The surface this binder covered was a stretch of strands and connecting loops on fungal prefoldin subunit 3, where aromatic and aliphatic side chains sat among polar and charged ones. The binder was a 65-residue miniprotein that met it with two helices, a strand and several loops. Every structure and every effect on binding described here was computed rather than measured.

The target sequence was MIAKYQFMEQNLQRRVVGLKEKLPDIRKTLETVRFLKSRTPESDAIETTFELNDTLYAKAEIPPTDEVYLWLGANVMLSYPIGEAETLLDSKLQAAKQSLSNCEEDLDFLREQVTTMEVAVARVYNWDVVQKRKDKEDEDKAKGKGAEGSSGS

The binder started as SRFPEAHLVLGPAANGPGKVLDLRIARKPNAPDLSREEAYREAREALREPLSFFPDLEVRMRVED

Backbone model:
Amino acid sequence: MIAKYQFMEQNLQRRVVGLKEKLPDIRKTLETVRFLKSRTPESDAIETTFELNDTLYAKAEIPPTDEVYLWLGANVMLSYPIGEAETLLDSKLQAAKQSLSNCEEDLDFLREQVTTMEVAVARVYNWDVVQKRKDKEDEDKAKGKGAEGSSGS
Amino acid sequence: SRFPEAHLVLGPAANGPGKVLDLRIARKPNAPDLSREEAYREAREALREPLSFFPDLEVRMRVED
Repeated sequence: MIAKYQFMEQNLQRRVVGLKEKLPDIRKTLETVRFLKSRTPESDAIETTFELNDTLYAKAEIPPTDEVYLWLGANVMLSYPIGEAETLLDSKLQAAKQSLSNCEEDLDFLREQVTTMEVAVARVYNWDVVQKRKDKEDEDKAKGKGAEGSSGS
Repeated sequence: SRFPEAHLVLGPAANGPGKVLDLRIARKPNAPDLSREEAYREAREALREPLSFFPDLEVRMRVED
């Protein structure tokens, strides 16, 4: 049944969206950890500025450090030596990239299956026009009228 | 009201043992008439959830200007 495949596709799409939202965060955190790791004990403190809300900034000074706290999800935050934090974040980034690639491959496969089934269903339904009550066909008539600049497009 | 998703970094405190984070709070140009007390209150509210994960962290806030 097409509905079952479409449900599976929707679930995979949600996972893809979630992974695409998380990847930039992991990547940015990894870049930040690498930057902090590159500082020597003799380096000056880093001044950083970040937004708190629509009306306020916060400014902080970060002295050279050999450990960081990482947000691990599920409201867990732990302290790590900076080298271990880098290794952990890189491993999480690679795992997320692999999961995204796997989901996208599965999604492409399911979309091909759904398209094949939709074509088969459409051939059964061609004479009923029930699935053909389309505003899209109204758009074709609008195209035939020339420029579509009217609000009817 | 975006809060950084970057992990907090704790280093040796300049003024003592333990974990101290010094924050200077600045008004954005689009809110020049926010009073010092209002800015402090808004900053504390914005930081409430993130700082709840660091019960041993001392945060010192100072509103600029």

Each round was compared with the best design so far, the incumbent. Round one was Lys19→Leu, in a binder loop where the lysine hydrogen-bonded to the target's Tyr69. The mutation was predicted to weaken binding. No reliable placement emerged for the mutant, so its contacts could not be read. Leucine cannot make that side-chain hydrogen bond, which may have mattered, and the starting design stayed.

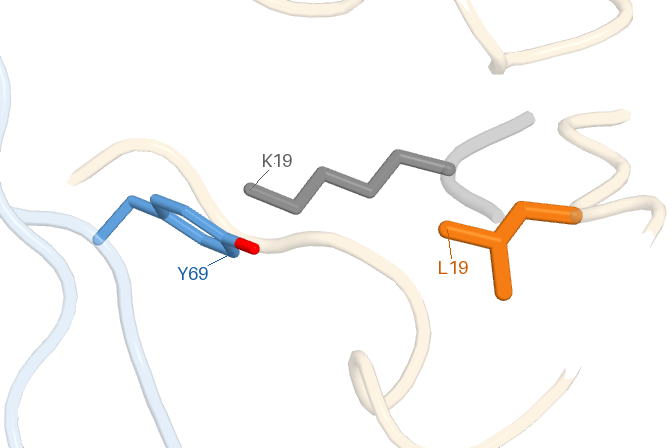
Lys19→Leu near Tyr69, with the old side chain gray, the new one orange and target residues blue. Dashes in these pictures mark polar contacts in a single prediction; only those that persist from model to model count as bonds in the text.

Round two combined Pro12→Ala and Asn15→Gln in the binder's first helix with Val20→Ile in its strand. None of the old residues touched the target consistently. With these engineered in, the target was expected to find the binder a tighter partner, and all three were carried forward.

The pose shifted. Gln15 hydrogen-bonded to the target's Thr65 and Glu67 backbone and lay against Tyr69, while Ala12 grazed Ile62 and Ile20 made no lasting contact. Binder Phe3 also picked up the target's Glu51 and Asn53. Removing a proline may have relaxed the helix, but no single mutation could be credited.

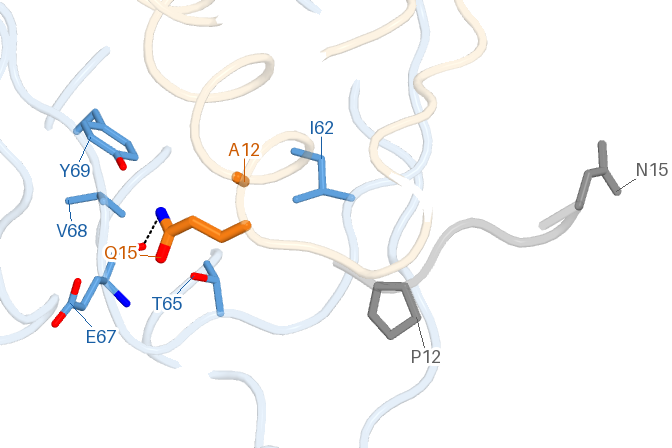
Asn15→Gln and Pro12→Ala near target Ile62, Thr65, Glu67 and Tyr69, with the old binder laid onto the new pose.

Round three was Pro4→Glu, at the start of the first helix, where proline rested on the target's Asp25. With this mutation, the modelled interaction was undermined. The glutamate lay against target Trp71 instead, and binder Phe3 lost its packing on Glu51, Leu52 and Asn53. Proline's rigid ring may have been holding this end of the binder in place, and it stayed.

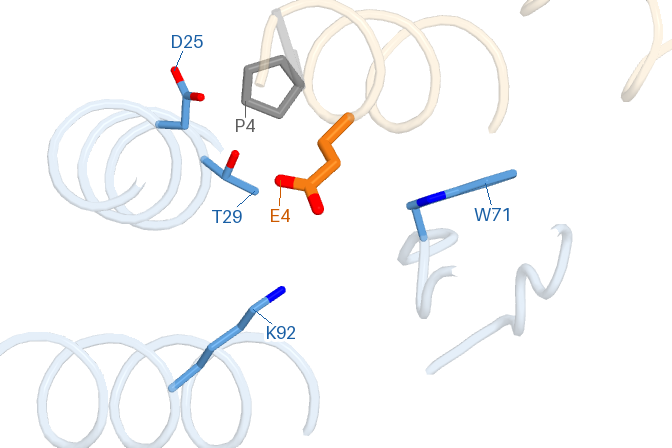
Pro4→Glu with target Asp25, Thr29 and Trp71.

Round four was Glu49→Val, in the second helix, where glutamate only brushed the target's Trp71. This mutation strengthened predicted binding and joined the incumbent. The valine had no consistent contact in this model, although binder Glu5 gained one with the target's Thr32. Removing a charge beside an aromatic ring may have helped, but the contacts alone did not explain the gain.

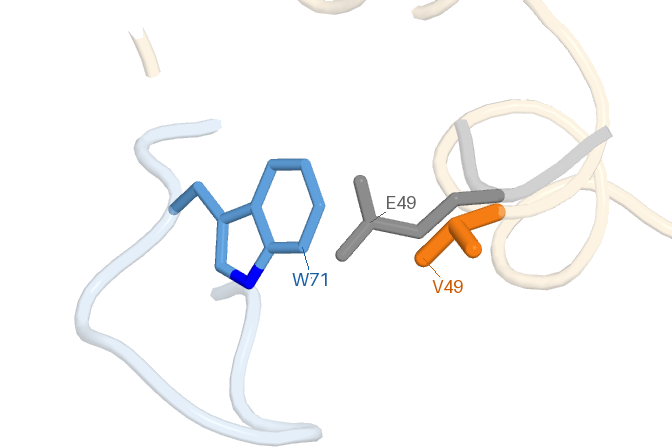
Glu49→Val beside target Trp71.

Round five was Arg24→Gln, in the binder's strand. The arginine formed a salt bridge with the target's Glu47 and a backbone hydrogen bond with Lys59, whose positive charge lay close to its own. The target was predicted to find the mutant a tighter partner, and it became the incumbent.

Glutamine kept the backbone bond while shedding both the salt bridge and the like-charge encounter, and binder His7 gained packing on target Trp71. The repulsion had plausibly cost more than the salt bridge returned.

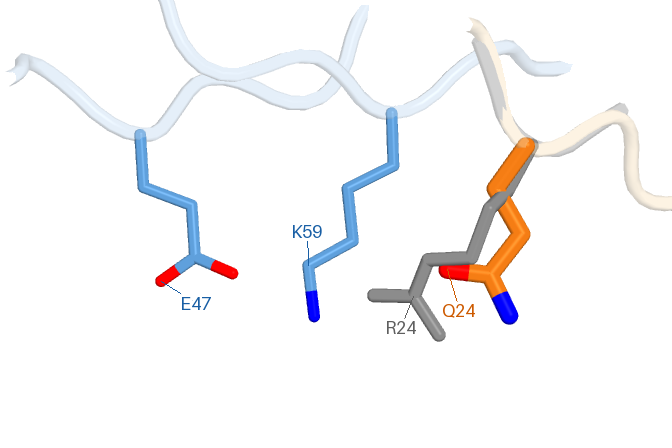
Arg24→Gln with target Glu47 and Lys59.

Round six, Gln15→Asn, reversed an earlier mutation at the residue that hydrogen-bonded to the target's Thr65 and Glu67 backbone. The computed interaction was essentially undisturbed. The shorter asparagine only skimmed Thr65, Glu67 and Tyr69, so those hydrogen bonds apparently contributed little, perhaps because water could readily replace them. The incumbent kept its glutamine.

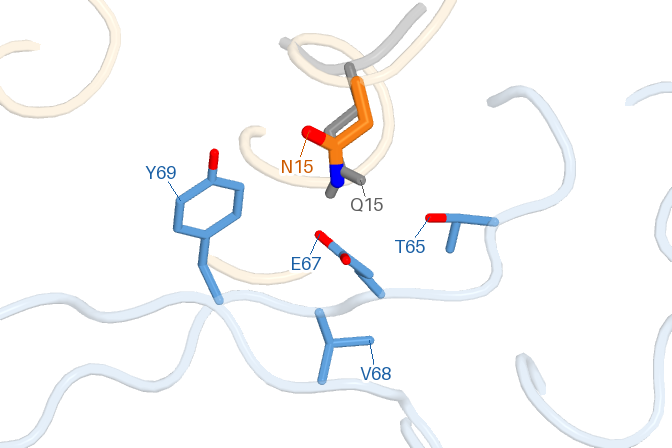
Gln15→Asn with target Thr65, Glu67 and Tyr69.

Round seven was Phe54→Met, in a binder loop that lay on the target's Tyr69 and Met77. The mutation sharply weakened predicted binding and was dropped. Methionine touched the same residues, but binder Gln15 lost its bond to Thr65, and Ala12 came off Ile62. A flat, rigid ring probably supported this arrangement in a way that a flexible chain could not.

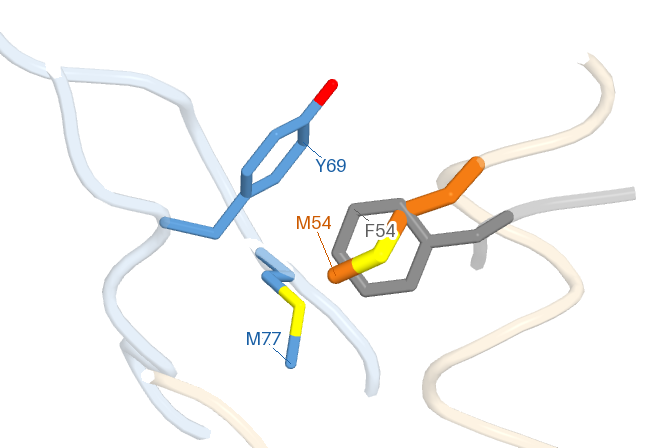
Phe54→Met against target Tyr69 and Met77.

Round eight was Leu21→Tyr, at a strand position in light contact with the target's Ala60, Glu61 and Ile62. The target was expected to find this binder a much looser partner. Tyrosine reached target Pro63, while binder Ala12 lost Ile62 and binder Leu23 lost Phe50. The larger ring seemed to disturb its neighbors' seating, and leucine remained.

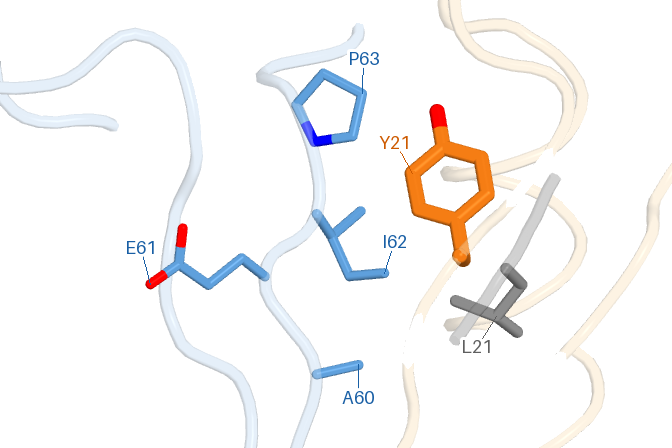
Leu21→Tyr with target Ala60, Glu61, Ile62 and Pro63.

Round nine was Ala13→Leu, in the first helix, where alanine just reached the target's Ile62 and Pro63. In the prediction, the interaction was badly undermined. Leucine made only glancing contacts from Ala60 to Pro63, and neighboring binder Ala12 again lost Ile62. There was probably too little room for the added bulk, so alanine stayed.

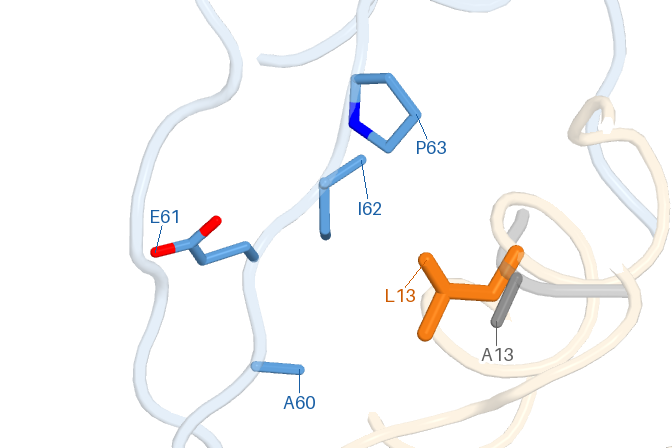
Ala13→Leu beside the target stretch from Ala60 to Pro63.

Round ten was Val9→Ser, where the first helix sat on the target's Phe50. Predicted binding fell steeply, and the mutation was discarded. Serine still touched Phe50, but binder Glu5 lost that ring and Thr32, and Pro4 lost the target's Lys28. A small hydroxyl was probably a poor substitute for valine's methyl groups against an aromatic face.

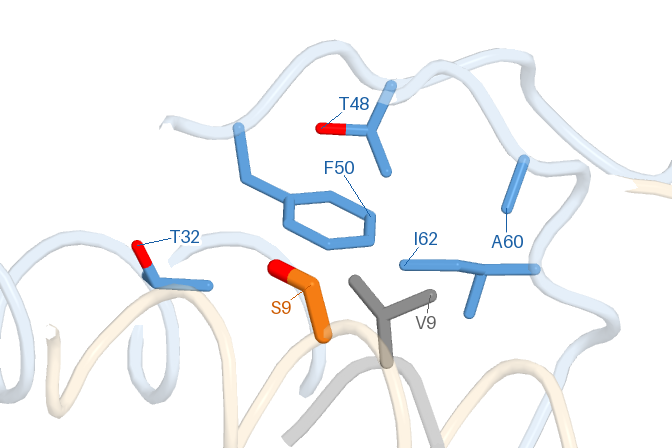
Val9→Ser with target Phe50 and nearby Thr32, Thr48 and Ile62.

Round eleven combined Ala13→Glu, Glu42→His and Phe53→Trp. Ala13 had lain near the target's Ile62 and Pro63; in the second helix, Glu42 had hydrogen-bonded to Asn53 and Thr55, and Phe53 had covered Trp71, Asn75 and Met77. The target was predicted to find this a far looser partner, and the incumbent stood.

Glu13 approached the like charge of target Glu67, His42 lost the hydrogen bonds, and Trp53 retained only Trp71. Repulsion and poorer aromatic fit were both plausible causes, but could not be separated.

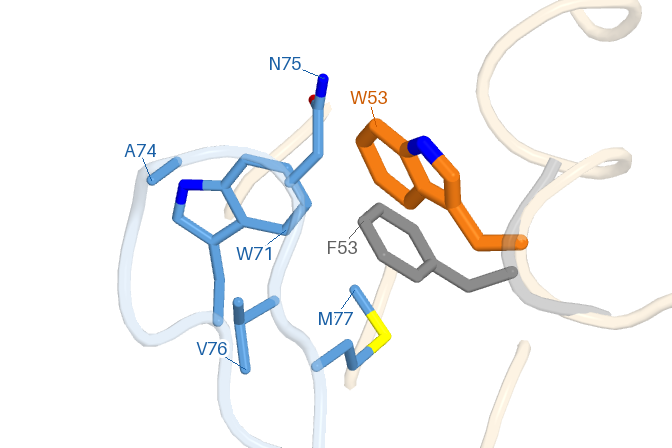
Phe53→Trp with target Trp71, Asn75 and Met77.

Round twelve brought Phe3→Leu, Val9→Ile and Gln15→Asn. Phe3 had spread across the target's Glu51 to Asp54, Val9 had sat on Phe50, and Gln15 had bonded to Thr65 and Glu67. Together, the mutations severely undermined the modelled interaction, and none was kept.

Leu3 held only target Leu52, Ile9 added Thr48 and Ile62, and Asn15 hydrogen-bonded to Tyr69. Since Gln15→Asn alone had changed little, suspicion fell on the lost ring, crowding by isoleucine, or both.

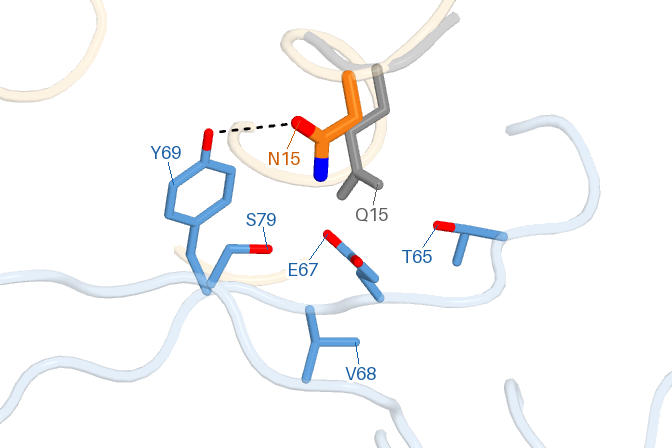
Gln15→Asn with target Thr65, Glu67 and Tyr69.

Round thirteen combined Glu5→Ala, Ala12→Gln and Glu42→Arg. Glu5 had lain against the target's Lys28, Thr32 and Phe50, Ala12 against Ile62, and Glu42 had bonded to Asn53 and Thr55. The set greatly weakened predicted binding and was dropped.

Ala5 kept only Phe50, and Arg42 only Thr55. Gln12 gained hydrogen bonds to target Thr65 and the Pro63 backbone, yet binder Gln15 lost Thr65 and Leu8 lost Val33. The first helix may have been unseated, though no one mutation could be blamed.

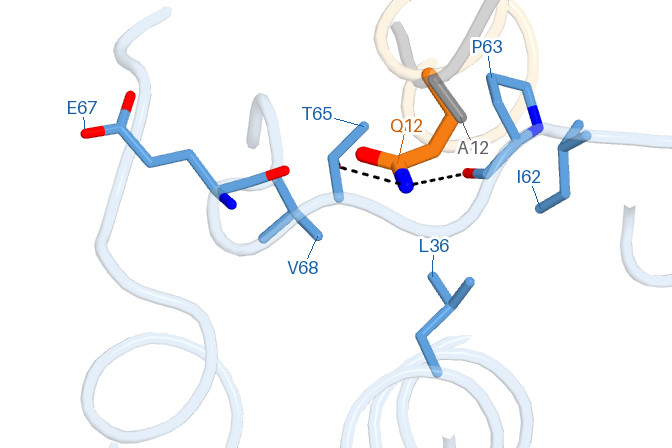
Ala12→Gln with target Leu36, Ile62, Pro63 and Thr65.

Round fourteen tried Glu42→Asp alone, shortening the side chain that bonded to the target's Asn53 and Thr55. The target was expected to find it a largely unchanged partner. Aspartate kept the charge but only brushed those residues and Leu56, suggesting that these hydrogen bonds were also dispensable. The incumbent remained.

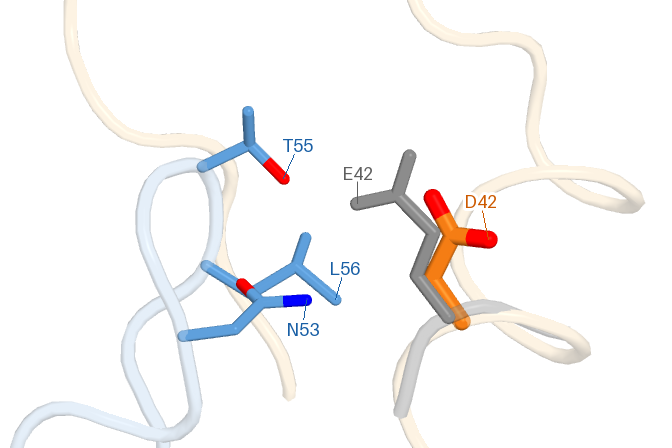
Glu42→Asp with target Asn53, Thr55 and Leu56.

Round fifteen combined Phe3→His, His7→Tyr and Arg27→Lys. Phe3 had covered the target's Glu51 to Asp54; His7 had bonded to the Tyr69 backbone and nestled against Trp71 and Met77; Arg27 had grazed Thr55 and Leu56. The computed interaction was heavily undermined, and the set was discarded.

His3 hydrogen-bonded to Glu51 but lost Asp54, Tyr7 retained only Met77, and Lys27 stayed peripheral. Tyrosine perhaps could not reproduce histidine's compact fit and backbone bond, although that mutation was not tested alone.

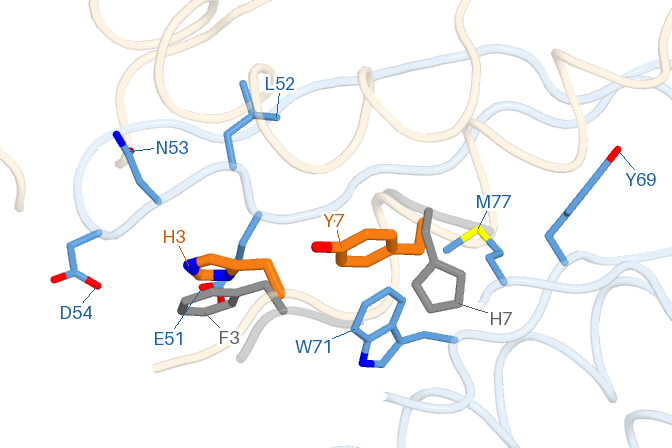
Phe3→His and His7→Tyr with target Glu51 to Asp54, Tyr69, Trp71 and Met77.

Round sixteen was Arg27→His, at the strand position that grazed the target's Thr55 and Leu56. It left predicted binding about where it was. Histidine settled on Leu56 and nearby strand residues gained packing, while binder Lys28 lost Tyr57 and Asn30 lost its bond to the Asp54 backbone. Gains and losses may have cancelled, and arginine stayed.

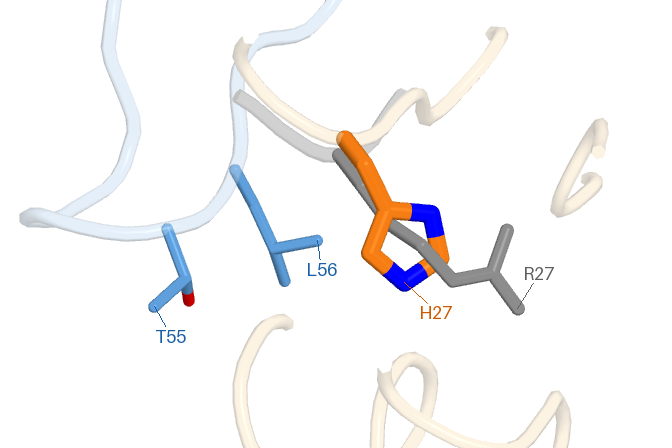
Arg27→His with target Thr55 and Leu56.

Round seventeen was Pro4→Ala, where proline now rested on the target's Asp25, Lys28 and Thr29. The target was predicted to find the mutant a looser partner, so proline was retained. Alanine just reached Thr29, and binder Glu5 lost Thr32. With both glutamate and alanine faring worse, proline's shape and rigidity seemed a better explanation than charge alone.

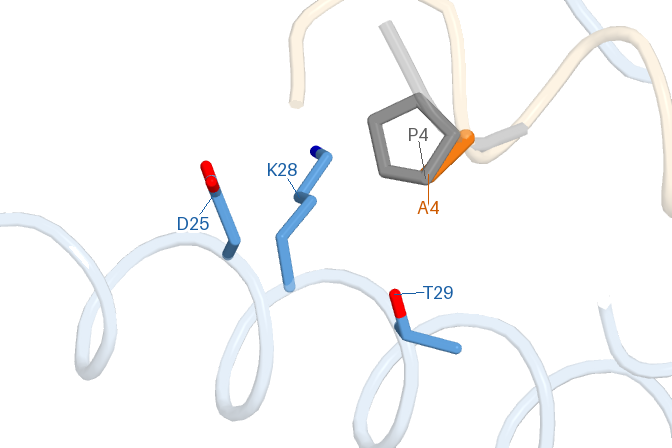
Pro4→Ala with target Asp25, Lys28 and Thr29.

The best design overall was therefore the incumbent from round five, carrying Pro12→Ala, Asn15→Gln, Val20→Ile, Arg24→Gln and Glu49→Val. It was predicted to bind far better than the start, with a confidently modelled interface.

Its sequence was SRFPEAHLVLGAAAQGPGKILDLQIARKPNAPDLSREEAYREAREALRVPLSFFPDLEVRMRVED

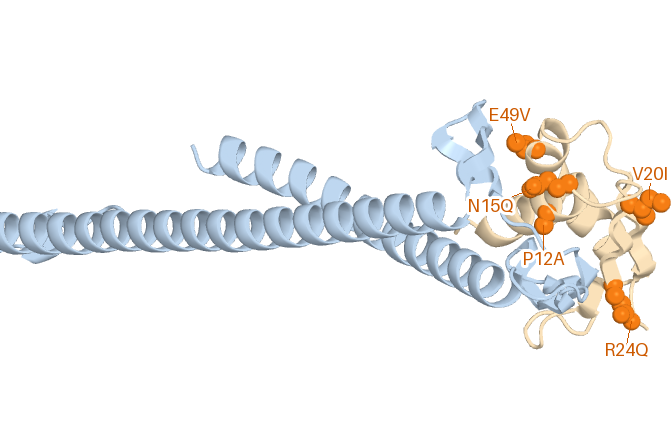
The final complex, with the target pale blue, the binder pale orange and side chains differing from the start as orange spheres.

The predictions favored a binder whose strand paired with the target's backbone at Tyr57 and Lys59, through binder Ala26 and Gln24, with a neutral side chain at 24 preferred to arginine. Binder Leu23, Ile25, Ala46 and Leu47 covered the target's nonpolar Phe50, Ala60, Leu56, Ala58 and Leu52, and binder Lys28 formed a salt bridge with Glu51, though none of these was varied.

Along the first helix, they favored proline at 4, nonpolar valine at 9 against target Phe50, and small alanine at 13. Around the target's Tyr69, Trp71 and Met77, they favored phenylalanine at 54 and valine over glutamate at 49, where it packed on Trp71 in the final model. Phe3, Glu5, His7, Ala12 and Phe53 also looked worth keeping, on the weaker evidence of combined mutations. Positions 15, 27 and 42 each tolerated a polar substitute.

What the predictions disfavored was extra bulk at 13 or 21, a small polar residue at 9, a flexible chain in place of the ring at 54, and probably like charges near the target's Lys59 or Glu67. On this surface, close nonpolar fit appeared to count for more than additional side-chain hydrogen bonds.